# Mutating a minibinder against a cupin domain-containing protein

The target is a cupin domain-containing protein from the Terrabacteria group.

Target sequence: MTKVVQTAGRDALGTESPTSHGGIFGLGGPNDAYAQYFTGQSYLNPLTDPAQTQFIANVTFEPGCRNNWHIHHAEDGGGQILLVTDGEGWYQEWGQPARRLLPGDVVVIPANVKHWHGAAADSWMSHVAFEAPGTACANEWCEPVTDEEYAALSLQ

Starting binder: DDDDDDDELFARFAAFFFFFGFYSHLNLSGLSRKERLRVLYDRFEKGLENYLKHTGEPDPEIVYMFEESLEEVRRRIEQ

In silico complex, binder last:
Amino acid sequence: MTKVVQTAGRDALGTESPTSHGGIFGLGGPNDAYAQYFTGQSYLNPLTDPAQTQFIANVTFEPGCRNNWHIHHAEDGGGQILLVTDGEGWYQEWGQPARRLLPGDVVVIPANVKHWHGAAADSWMSHVAFEAPGTACANEWCEPVTDEEYAALSLQ
Amino acid sequence: DDDDDDDELFARFAAFFFFFGFYSHLNLSGLSRKERLRVLYDRFEKGLENYLKHTGEPDPEIVYMFEESLEEVRRRIEQ
């Protein structure tokens, strides 16, 4: 049994802290080391040991948090796969309208395409992420998604 | 605490590999400490090479992070 009736309205985990917002794979720790590539607060929870297998992580974004524009470079294949598990967010490729992200969505981010993703203004968002197979891969981090660009999403 | 320090190093570099997109499977099974560190070093070298190859105007901060990681791994190999 995963849920217990609570006298204070707490869930089965007994907390209403930010740790409850990581979804079923967990919040992990604040992404301080790479905060310069995000507007707002994000969290990283490694789910696998990269010394043993494919690196997979859960990434959580606070409301309004998003990463910078960036590119997953590859000569062949590449890109990144997101499995949205909790909350609501946005994904946008350069020059295209943004798309809403909801739990159950699978985002196949193509290599060599400038894009960003993050949470909606009024919601946390979590997704599992891992690299798609590719050759000669590397990421390029570009400019922030400005507050003006981000606010405009509500008008599209 | 030399092996414990290496465990923290590998964990920290997992996040680095994730953010800089050059990571695939490491096959470290059966490797000695120095062999594991050498695999990491080679992967960072290749990662930097790939970054520079793809990026017309490399970000000096990113290059610095690669170079600092390479130096840290090299230092541990020489311990």

The structures, and every judgment of whether a mutation strengthens, weakens or preserves binding, are computed rather than measured.

## 1. Thr55Val

The way I see it, Thr55Val is a predicted gain for binding. This binder loop position rests against target Glu140 before and after. Valine replaces the hydroxyl with a methyl, so I infer that the spot prefers a nonpolar surface. The mutant becomes the working design.

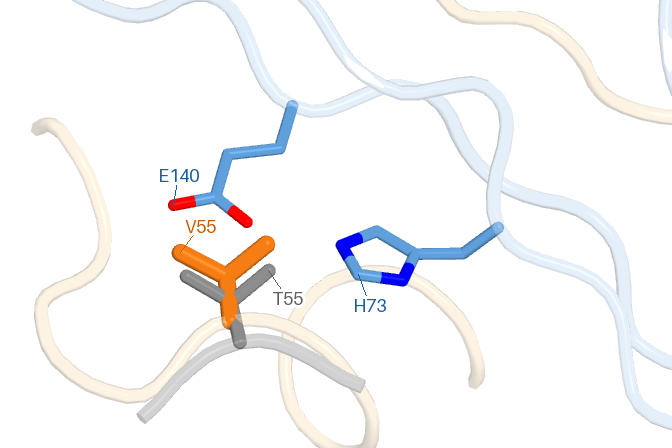
Thr55Val near target His73 and Glu140, with the old side chain gray, the new one orange and target residues blue. Here and below, any dashes link polar atoms that lie close in one sampled model; the description keeps to bonds found in a majority of the models.

## 2. Gly47Ser

As a variant of the working design, Gly47Ser is predicted to be a weaker binder. Neither residue, in the binder's second helix, keeps in touch with the target, and binder Ala15 even gains contact with target Tyr34. The contacts don't explain the loss. Glycine stays.

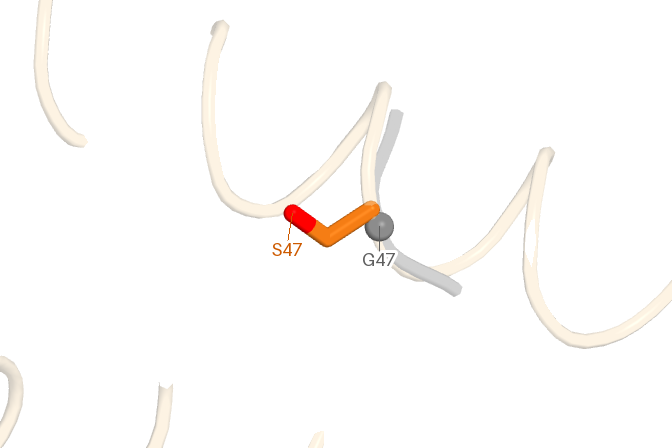
Gly47Ser, with no target residue close enough to draw.

## 3. Phe22Trp and Leu28Glu

If Phe22Trp and Leu28Glu are made, the binder is expected to bind far worse, and it cannot be placed reliably. Both are loop positions: Phe22 only grazes target Cys137, while Leu28 leans on target Ala51 and shares a backbone hydrogen bond with it. Added bulk or added charge could be responsible. Both are dropped.

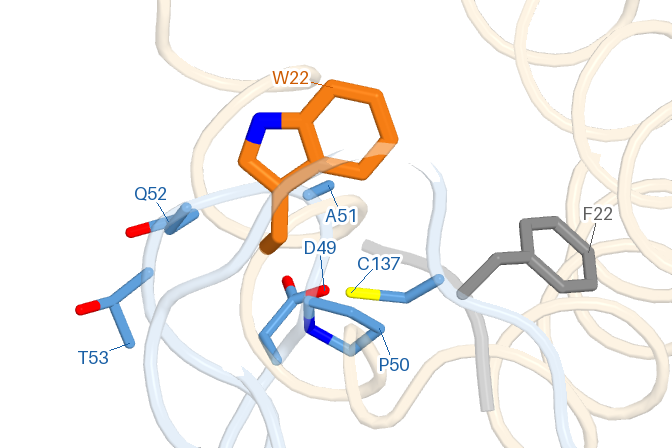
Phe22Trp laid onto the working design's pose, near target Asp49 through Thr53 and Cys137.

## 4. Tyr23Met

Tyr23Met leaves predicted affinity about level. In the working design, this loop tyrosine has no lasting partner on the target. Methionine reaches target Pro50 and Phe55, and its backbone hydrogen-bonds to target Glu131, yet these additions bring no clear benefit. Tyrosine stays.

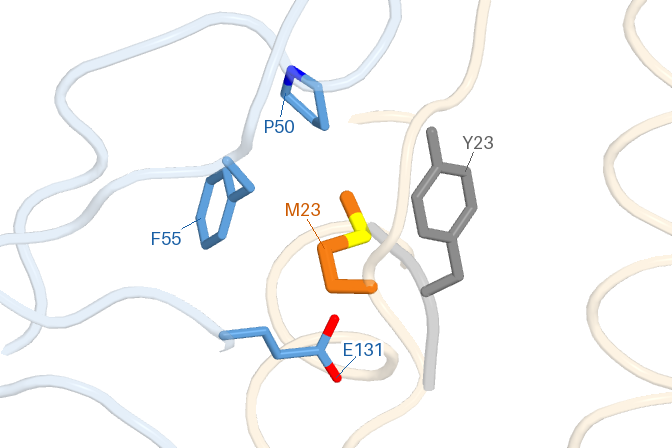
Tyr23Met near target Pro50, Phe55 and Glu131.

## 5. Phe20Trp and His25Tyr

Applied to this binder, Phe20Trp with His25Tyr is predicted to be severely detrimental. In the first helix, tryptophan keeps phenylalanine's contacts with target Tyr34, Tyr37 and Trp141, and its backbone bond to Asn139. In the loop, tyrosine still touches target Thr53 but loses histidine's hydrogen bond to the target Gln54 backbone. That loss or crowding by tryptophan might be the cause, and neither mutation is kept.

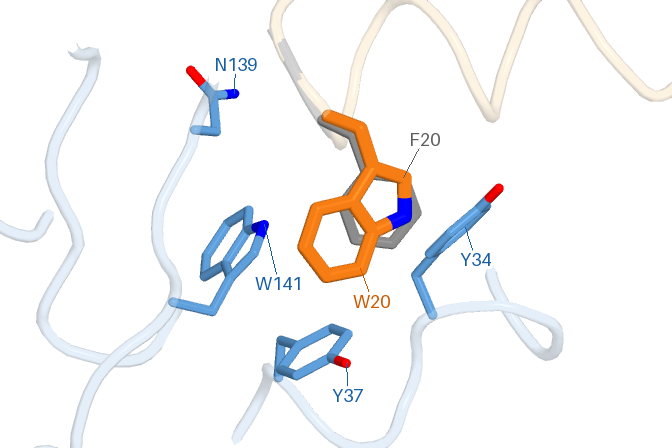
Phe20Trp near target Tyr34, Tyr37, Asn139 and Trp141.

## 6. Ala14Lys and Leu28His

Ala14Lys with Leu28His seems to hurt predicted binding badly, leaving no trustworthy model of the complex. Ala14, in the first helix, nestles against target Pro50 and Phe55, an awkward place for a long, charged side chain. But histidine also replaces the leucine against target Ala51, so I can't divide the blame. Both are dropped.

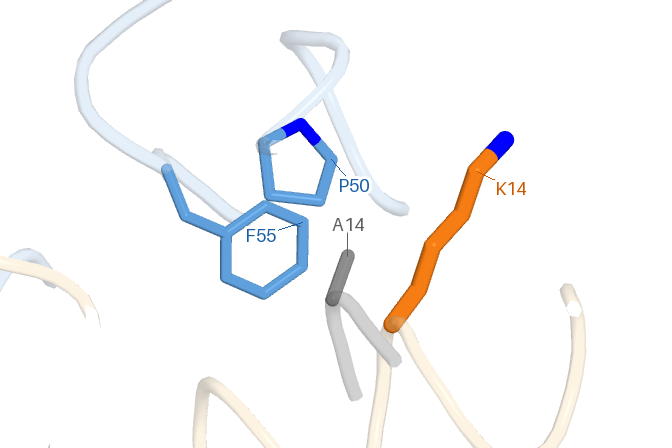
Ala14Lys near target Pro50 and Phe55.

## 7. Asn50Gln

I read Asn50Gln as a predicted loss for binding. From the binder's second helix, asparagine touches target Ala136 and hydrogen-bonds to the backbone of Cys137. Glutamine keeps only the Ala136 contact, presumably because its extra methylene puts the amide out of position. Asparagine stays.

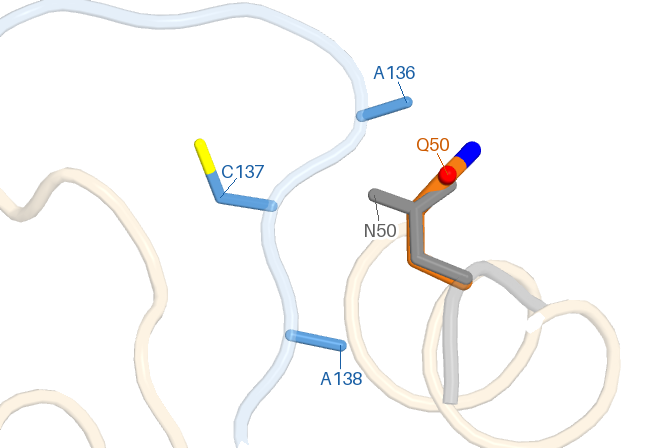
Asn50Gln near target Ala136, Cys137 and Ala138.

## 8. Phe22Arg

Relative to the working design, Phe22Arg is a far weaker binder in the model. Arginine makes firmer contact with target Cys137 than phenylalanine does and hydrogen-bonds to the target Gly134 backbone. However, the binder shifts, and its Asn50 loses the bond to Cys137. I suspect so long a side chain fits only by displacing the binder. It is dropped.

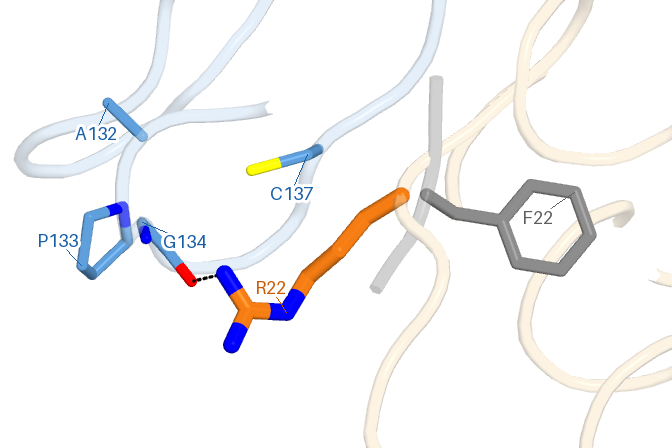
Phe22Arg near target Ala132, Pro133, Gly134 and Cys137.

## 9. Phe19Arg and Asn50Met

If Phe19Arg and Asn50Met go in, predicted binding is far worse, with no dependable placement. Phe19, in the first helix, lies among target Asn31, Tyr34, Phe38 and Leu44, with backbone bonds to Asn139 and Trp141. Arginine would bring charge into this largely hydrophobic site, while methionine cannot reproduce binder Asn50's hydrogen bond. Either may contribute, and neither is kept.

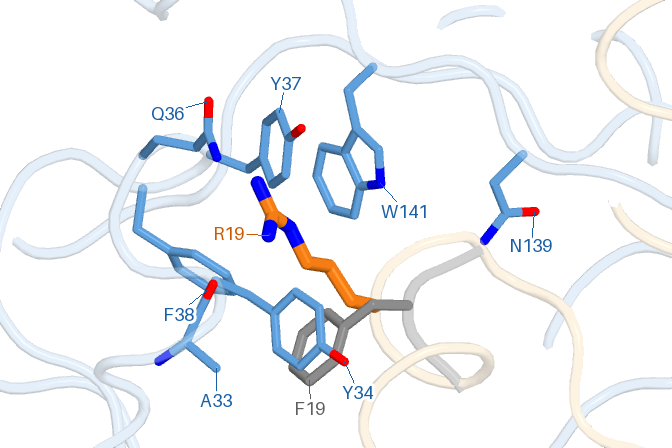
Phe19Arg laid onto the working design's pose, near target Tyr34, Tyr37, Phe38, Asn139 and Trp141.

## 10. Phe16Tyr

Phe16Tyr lowers predicted affinity. This first-helix residue trades a backbone hydrogen bond to target Tyr34 for a packing contact with it, and binder Ala15 now touches Tyr34 too. The trade may be a poor one, but the contacts give no firm explanation. Phenylalanine stays.

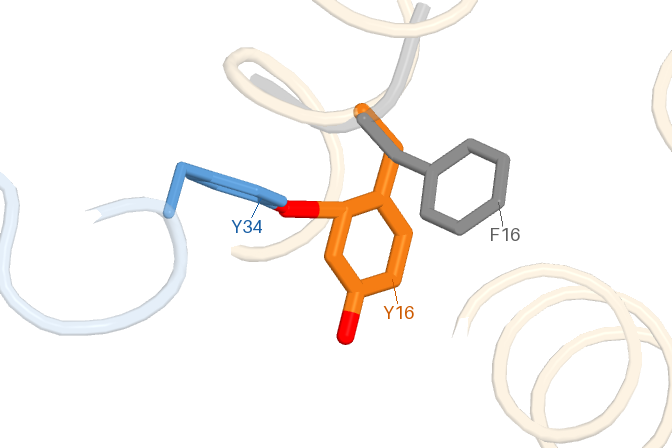
Phe16Tyr near target Tyr34.

## 11. Phe18Tyr and Lys53Glu

In this binder, Phe18Tyr with Lys53Glu is predicted to be detrimental. Tyrosine keeps the first helix's contacts with target Leu44, Phe55, Val59 and Ala129, adding a hydrogen bond to Gln80 and a backbone bond to Asn139. On the second helix, a salt bridge to target Glu75 gives way to adjacent negative charges, and binder His54 slips from target Ala74 toward Glu75. Repulsion is my suspect, though it isn't isolated. Both are dropped.

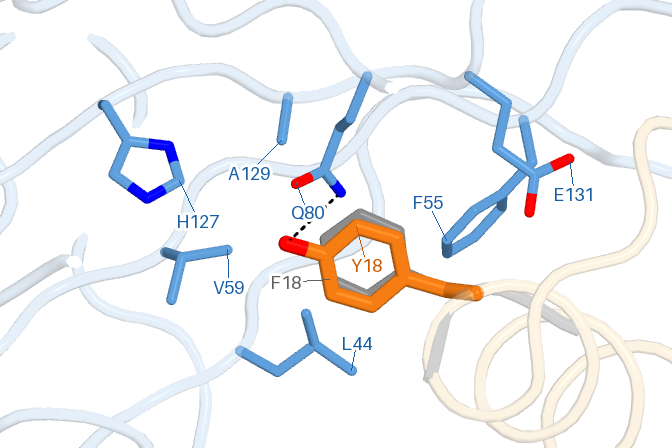
Phe18Tyr near target Leu44, Phe55, Val59, Gln80 and Ala129.

## 12. Phe18Ser and Leu28Ile

Phe18Ser with Leu28Ile appears to hurt binding in the prediction. Serine retains target Phe55 but cannot reach Leu44, Val59 or Ala129, and binder Asn50 loses its bond to target Cys137. Isoleucine preserves leucine's interactions with target Ala51, so the emptied hydrophobic pocket seems the likelier cause. Neither is kept.

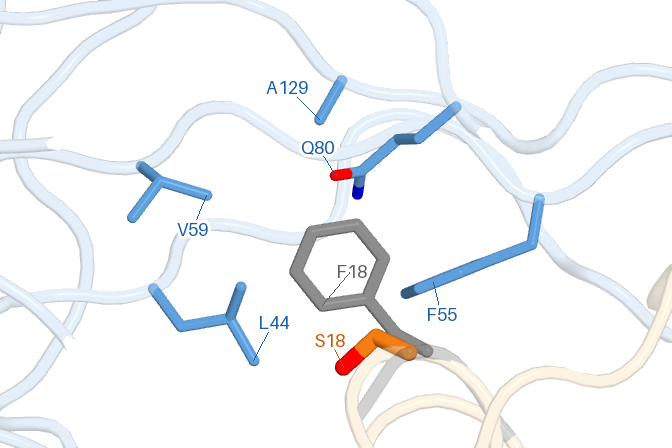
Phe18Ser near target Leu44, Phe55, Val59, Gln80 and Ala129.

## 13. Ala15Ile and Phe22Asn

To my eye, Ala15Ile with Phe22Asn is a predicted gain. Where alanine only brushes the target from the first helix, isoleucine settles against target Tyr34, Leu44 and Pro46. Asparagine fits against target Glu131 and Cys137 and hydrogen-bonds to the Ala132 backbone.

Binder Phe16 gives up its bond to target Tyr34, Phe19 its contact with target Asn31, and Ile62 its contact with target Tyr37. Either mutation, or both, could be outweighing those losses, and both enter the working design.

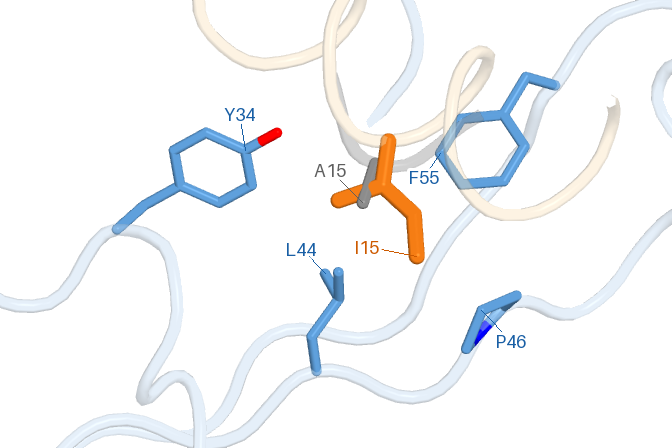
Ala15Ile near target Tyr34, Leu44, Pro46 and Phe55.

## 14. Lys53Arg and Met65His

Compared with the working design, Lys53Arg with Met65His is predicted to be about as effective a binder. Arginine preserves the positive charge and the salt bridge to target Glu75. Met65, in the third helix, only skims target Gln36 and Tyr37, so little is likely lost when histidine lets go. Neither is carried forward.

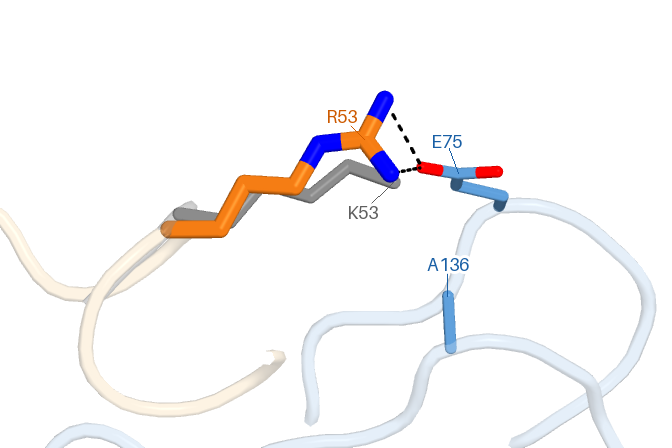
Lys53Arg near target Glu75 and Ala136.

## 15. Asn50Met

If Asn50Met is made alone, the binder is expected to bind worse. Like glutamine, methionine keeps target Ala136 but loses the hydrogen bond to the Cys137 backbone, and binder Tyr23 also leaves target Phe55. Together these mutants suggest that a short amide suits the position. Asparagine stays.

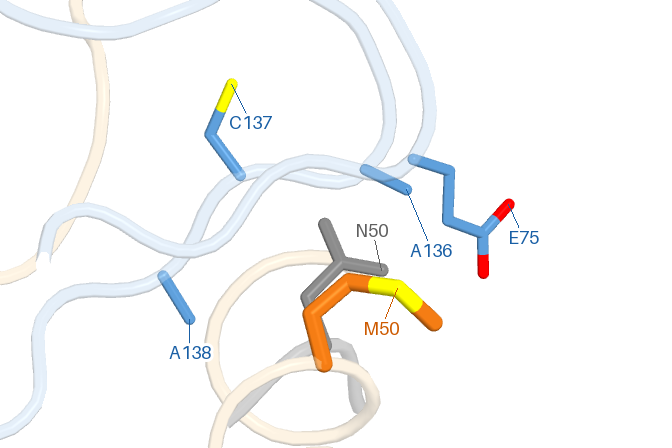
Asn50Met near target Glu75, Ala136, Cys137 and Ala138.

## 16. Tyr23Phe and Lys53Gln

Tyr23Phe with Lys53Gln gives roughly unchanged predicted affinity. Tyr23 now touches target Pro50 and Phe55, and phenylalanine keeps only Pro50. Glutamine replaces the salt bridge to target Glu75 with a hydrogen bond, so a neutral donor may suffice. New bonds from binder Leu26 to target Pro50 and binder Glu61 to target Gln36 could also compensate. The working design stands.

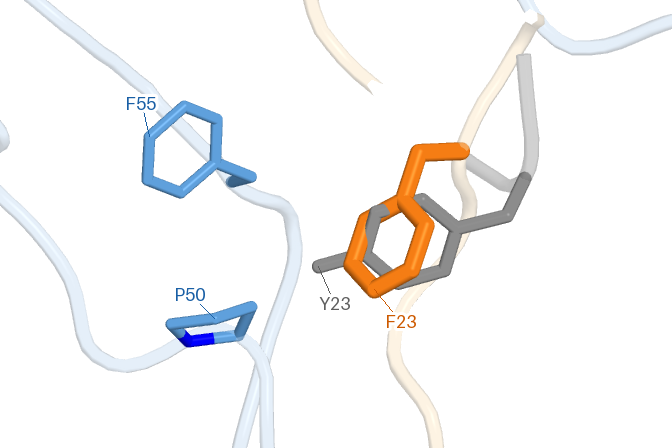
Tyr23Phe near target Pro50 and Phe55.

## 17. Ser24Asn and Val55Ile

Applied here, Ser24Asn with Val55Ile is predicted to be about neutral. Serine in this binder loop makes no persistent target contact, and asparagine merely brushes target Glu131 through Gly134. Isoleucine meets target Glu140 as valine does, consistent with a nonpolar preference there. Neither is adopted.

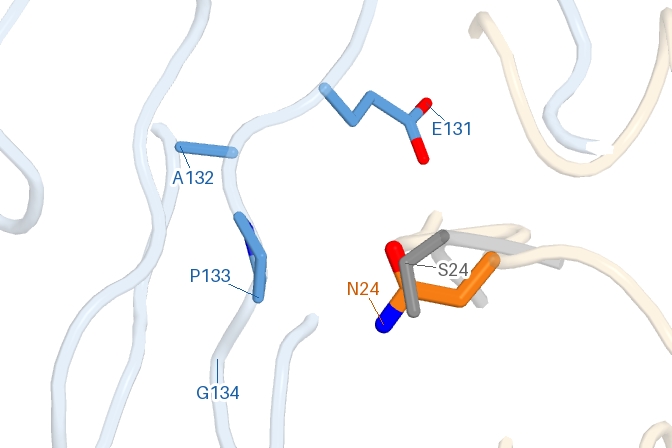
Ser24Asn near target Glu131, Ala132, Pro133 and Gly134.

## 18. Ile15Tyr

Ile15Tyr seems to hurt predicted binding. Tyrosine keeps target Leu44 and Pro46 but loses Tyr34. Binder Phe19 regains target Asn31, while Asn22 loses its bond to target Ala132 and Tyr23 leaves target Phe55. The large ring probably fits less well and nudges the binder loop. Isoleucine stays.

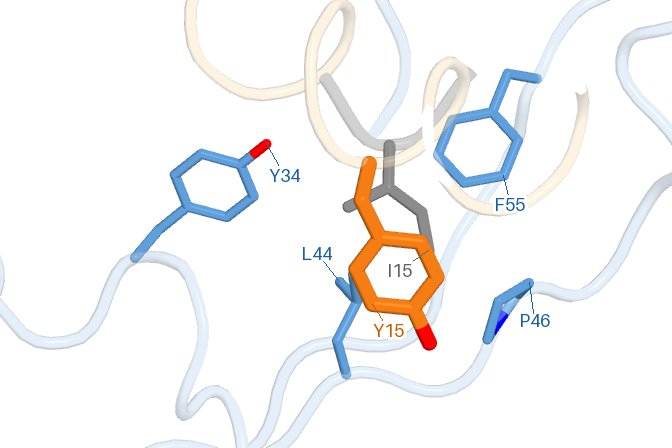
Ile15Tyr near target Tyr34, Leu44, Pro46 and Phe55.

## 19. Asn22Gly and Ser24Gly

As I see it, Asn22Gly with Ser24Gly is a predicted gain. Asparagine's side-chain contacts with target Glu131, Ala132 and Cys137 disappear, and serine has none to speak of. Instead, both glycines hydrogen-bond through their backbones to target Glu131. I infer that a flexible loop without these side chains can approach the carboxylate more closely, though I can't credit either glycine alone. Both are kept.

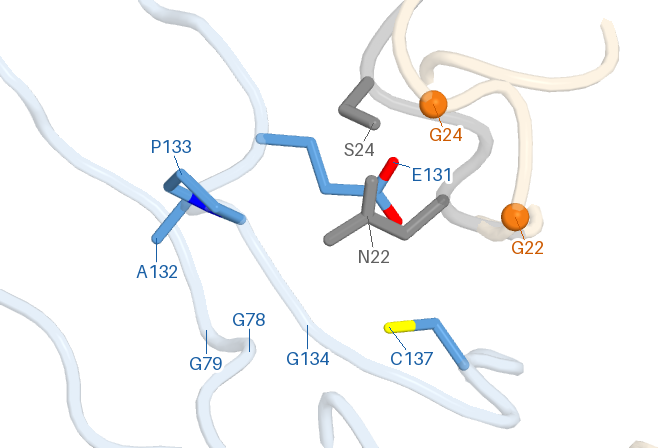
Asn22Gly and Ser24Gly near target Gly78, Gly79, Glu131 through Gly134 and Cys137.

## What this target wants

That last mutant is the best design overall. It carries Ala15Ile, Phe22Gly, Ser24Gly and Thr55Val, and is predicted to bind far better than the start, with a confidently modelled interface.

Final binder: DDDDDDDELFARFAIFFFFFGGYGHLNLSGLSRKERLRVLYDRFEKGLENYLKHVGEPDPEIVYMFEESLEEVRRRIEQ

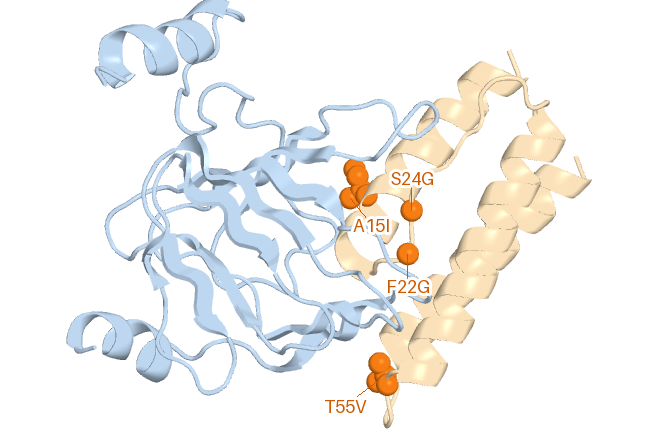
The final complex, with the target pale blue, the binder pale orange and side chains that differ from the start as orange spheres.

The predictions favor a hydrophobic first helix in the binder. Small Ala14 sits against target Pro50 and Phe55, and branched Ile15 against target Tyr34 and Leu44. Phe18 fills the pocket of target Leu44, Phe55, Ala57, Val59 and Ala129. Phe19 and Phe20 meet the target's aromatic cluster of Tyr34, Tyr37, Phe38 and Trp141, and both bond through their backbones to Asn139.

In the following binder loop, they favor glycines at 22 and 24, offering backbone to target Glu131. Position 23 tolerates tyrosine, methionine or phenylalanine. His25 and Leu28 are best left against target Thr53 and Ala51.

Further along the binder, asparagine is preferred at 50 beside target Ala136, although its Cys137 bond is absent from the final model. Position 53 suits a positive or hydrogen-donating side chain facing target Glu75. His54, never varied, rests against target His73 and Ala74, and 55 suits a branched nonpolar residue beside target Glu140.

On their own, the binder mutations disfavored are tyrosine at 15 or 16, arginine at 22, serine at 47, and glutamine or methionine at 50. From paired mutations, and so less certainly, the predictions also argue against charge at 14, 19 or 28, serine at 18, tryptophan at 20 or 22, and an acid at 53.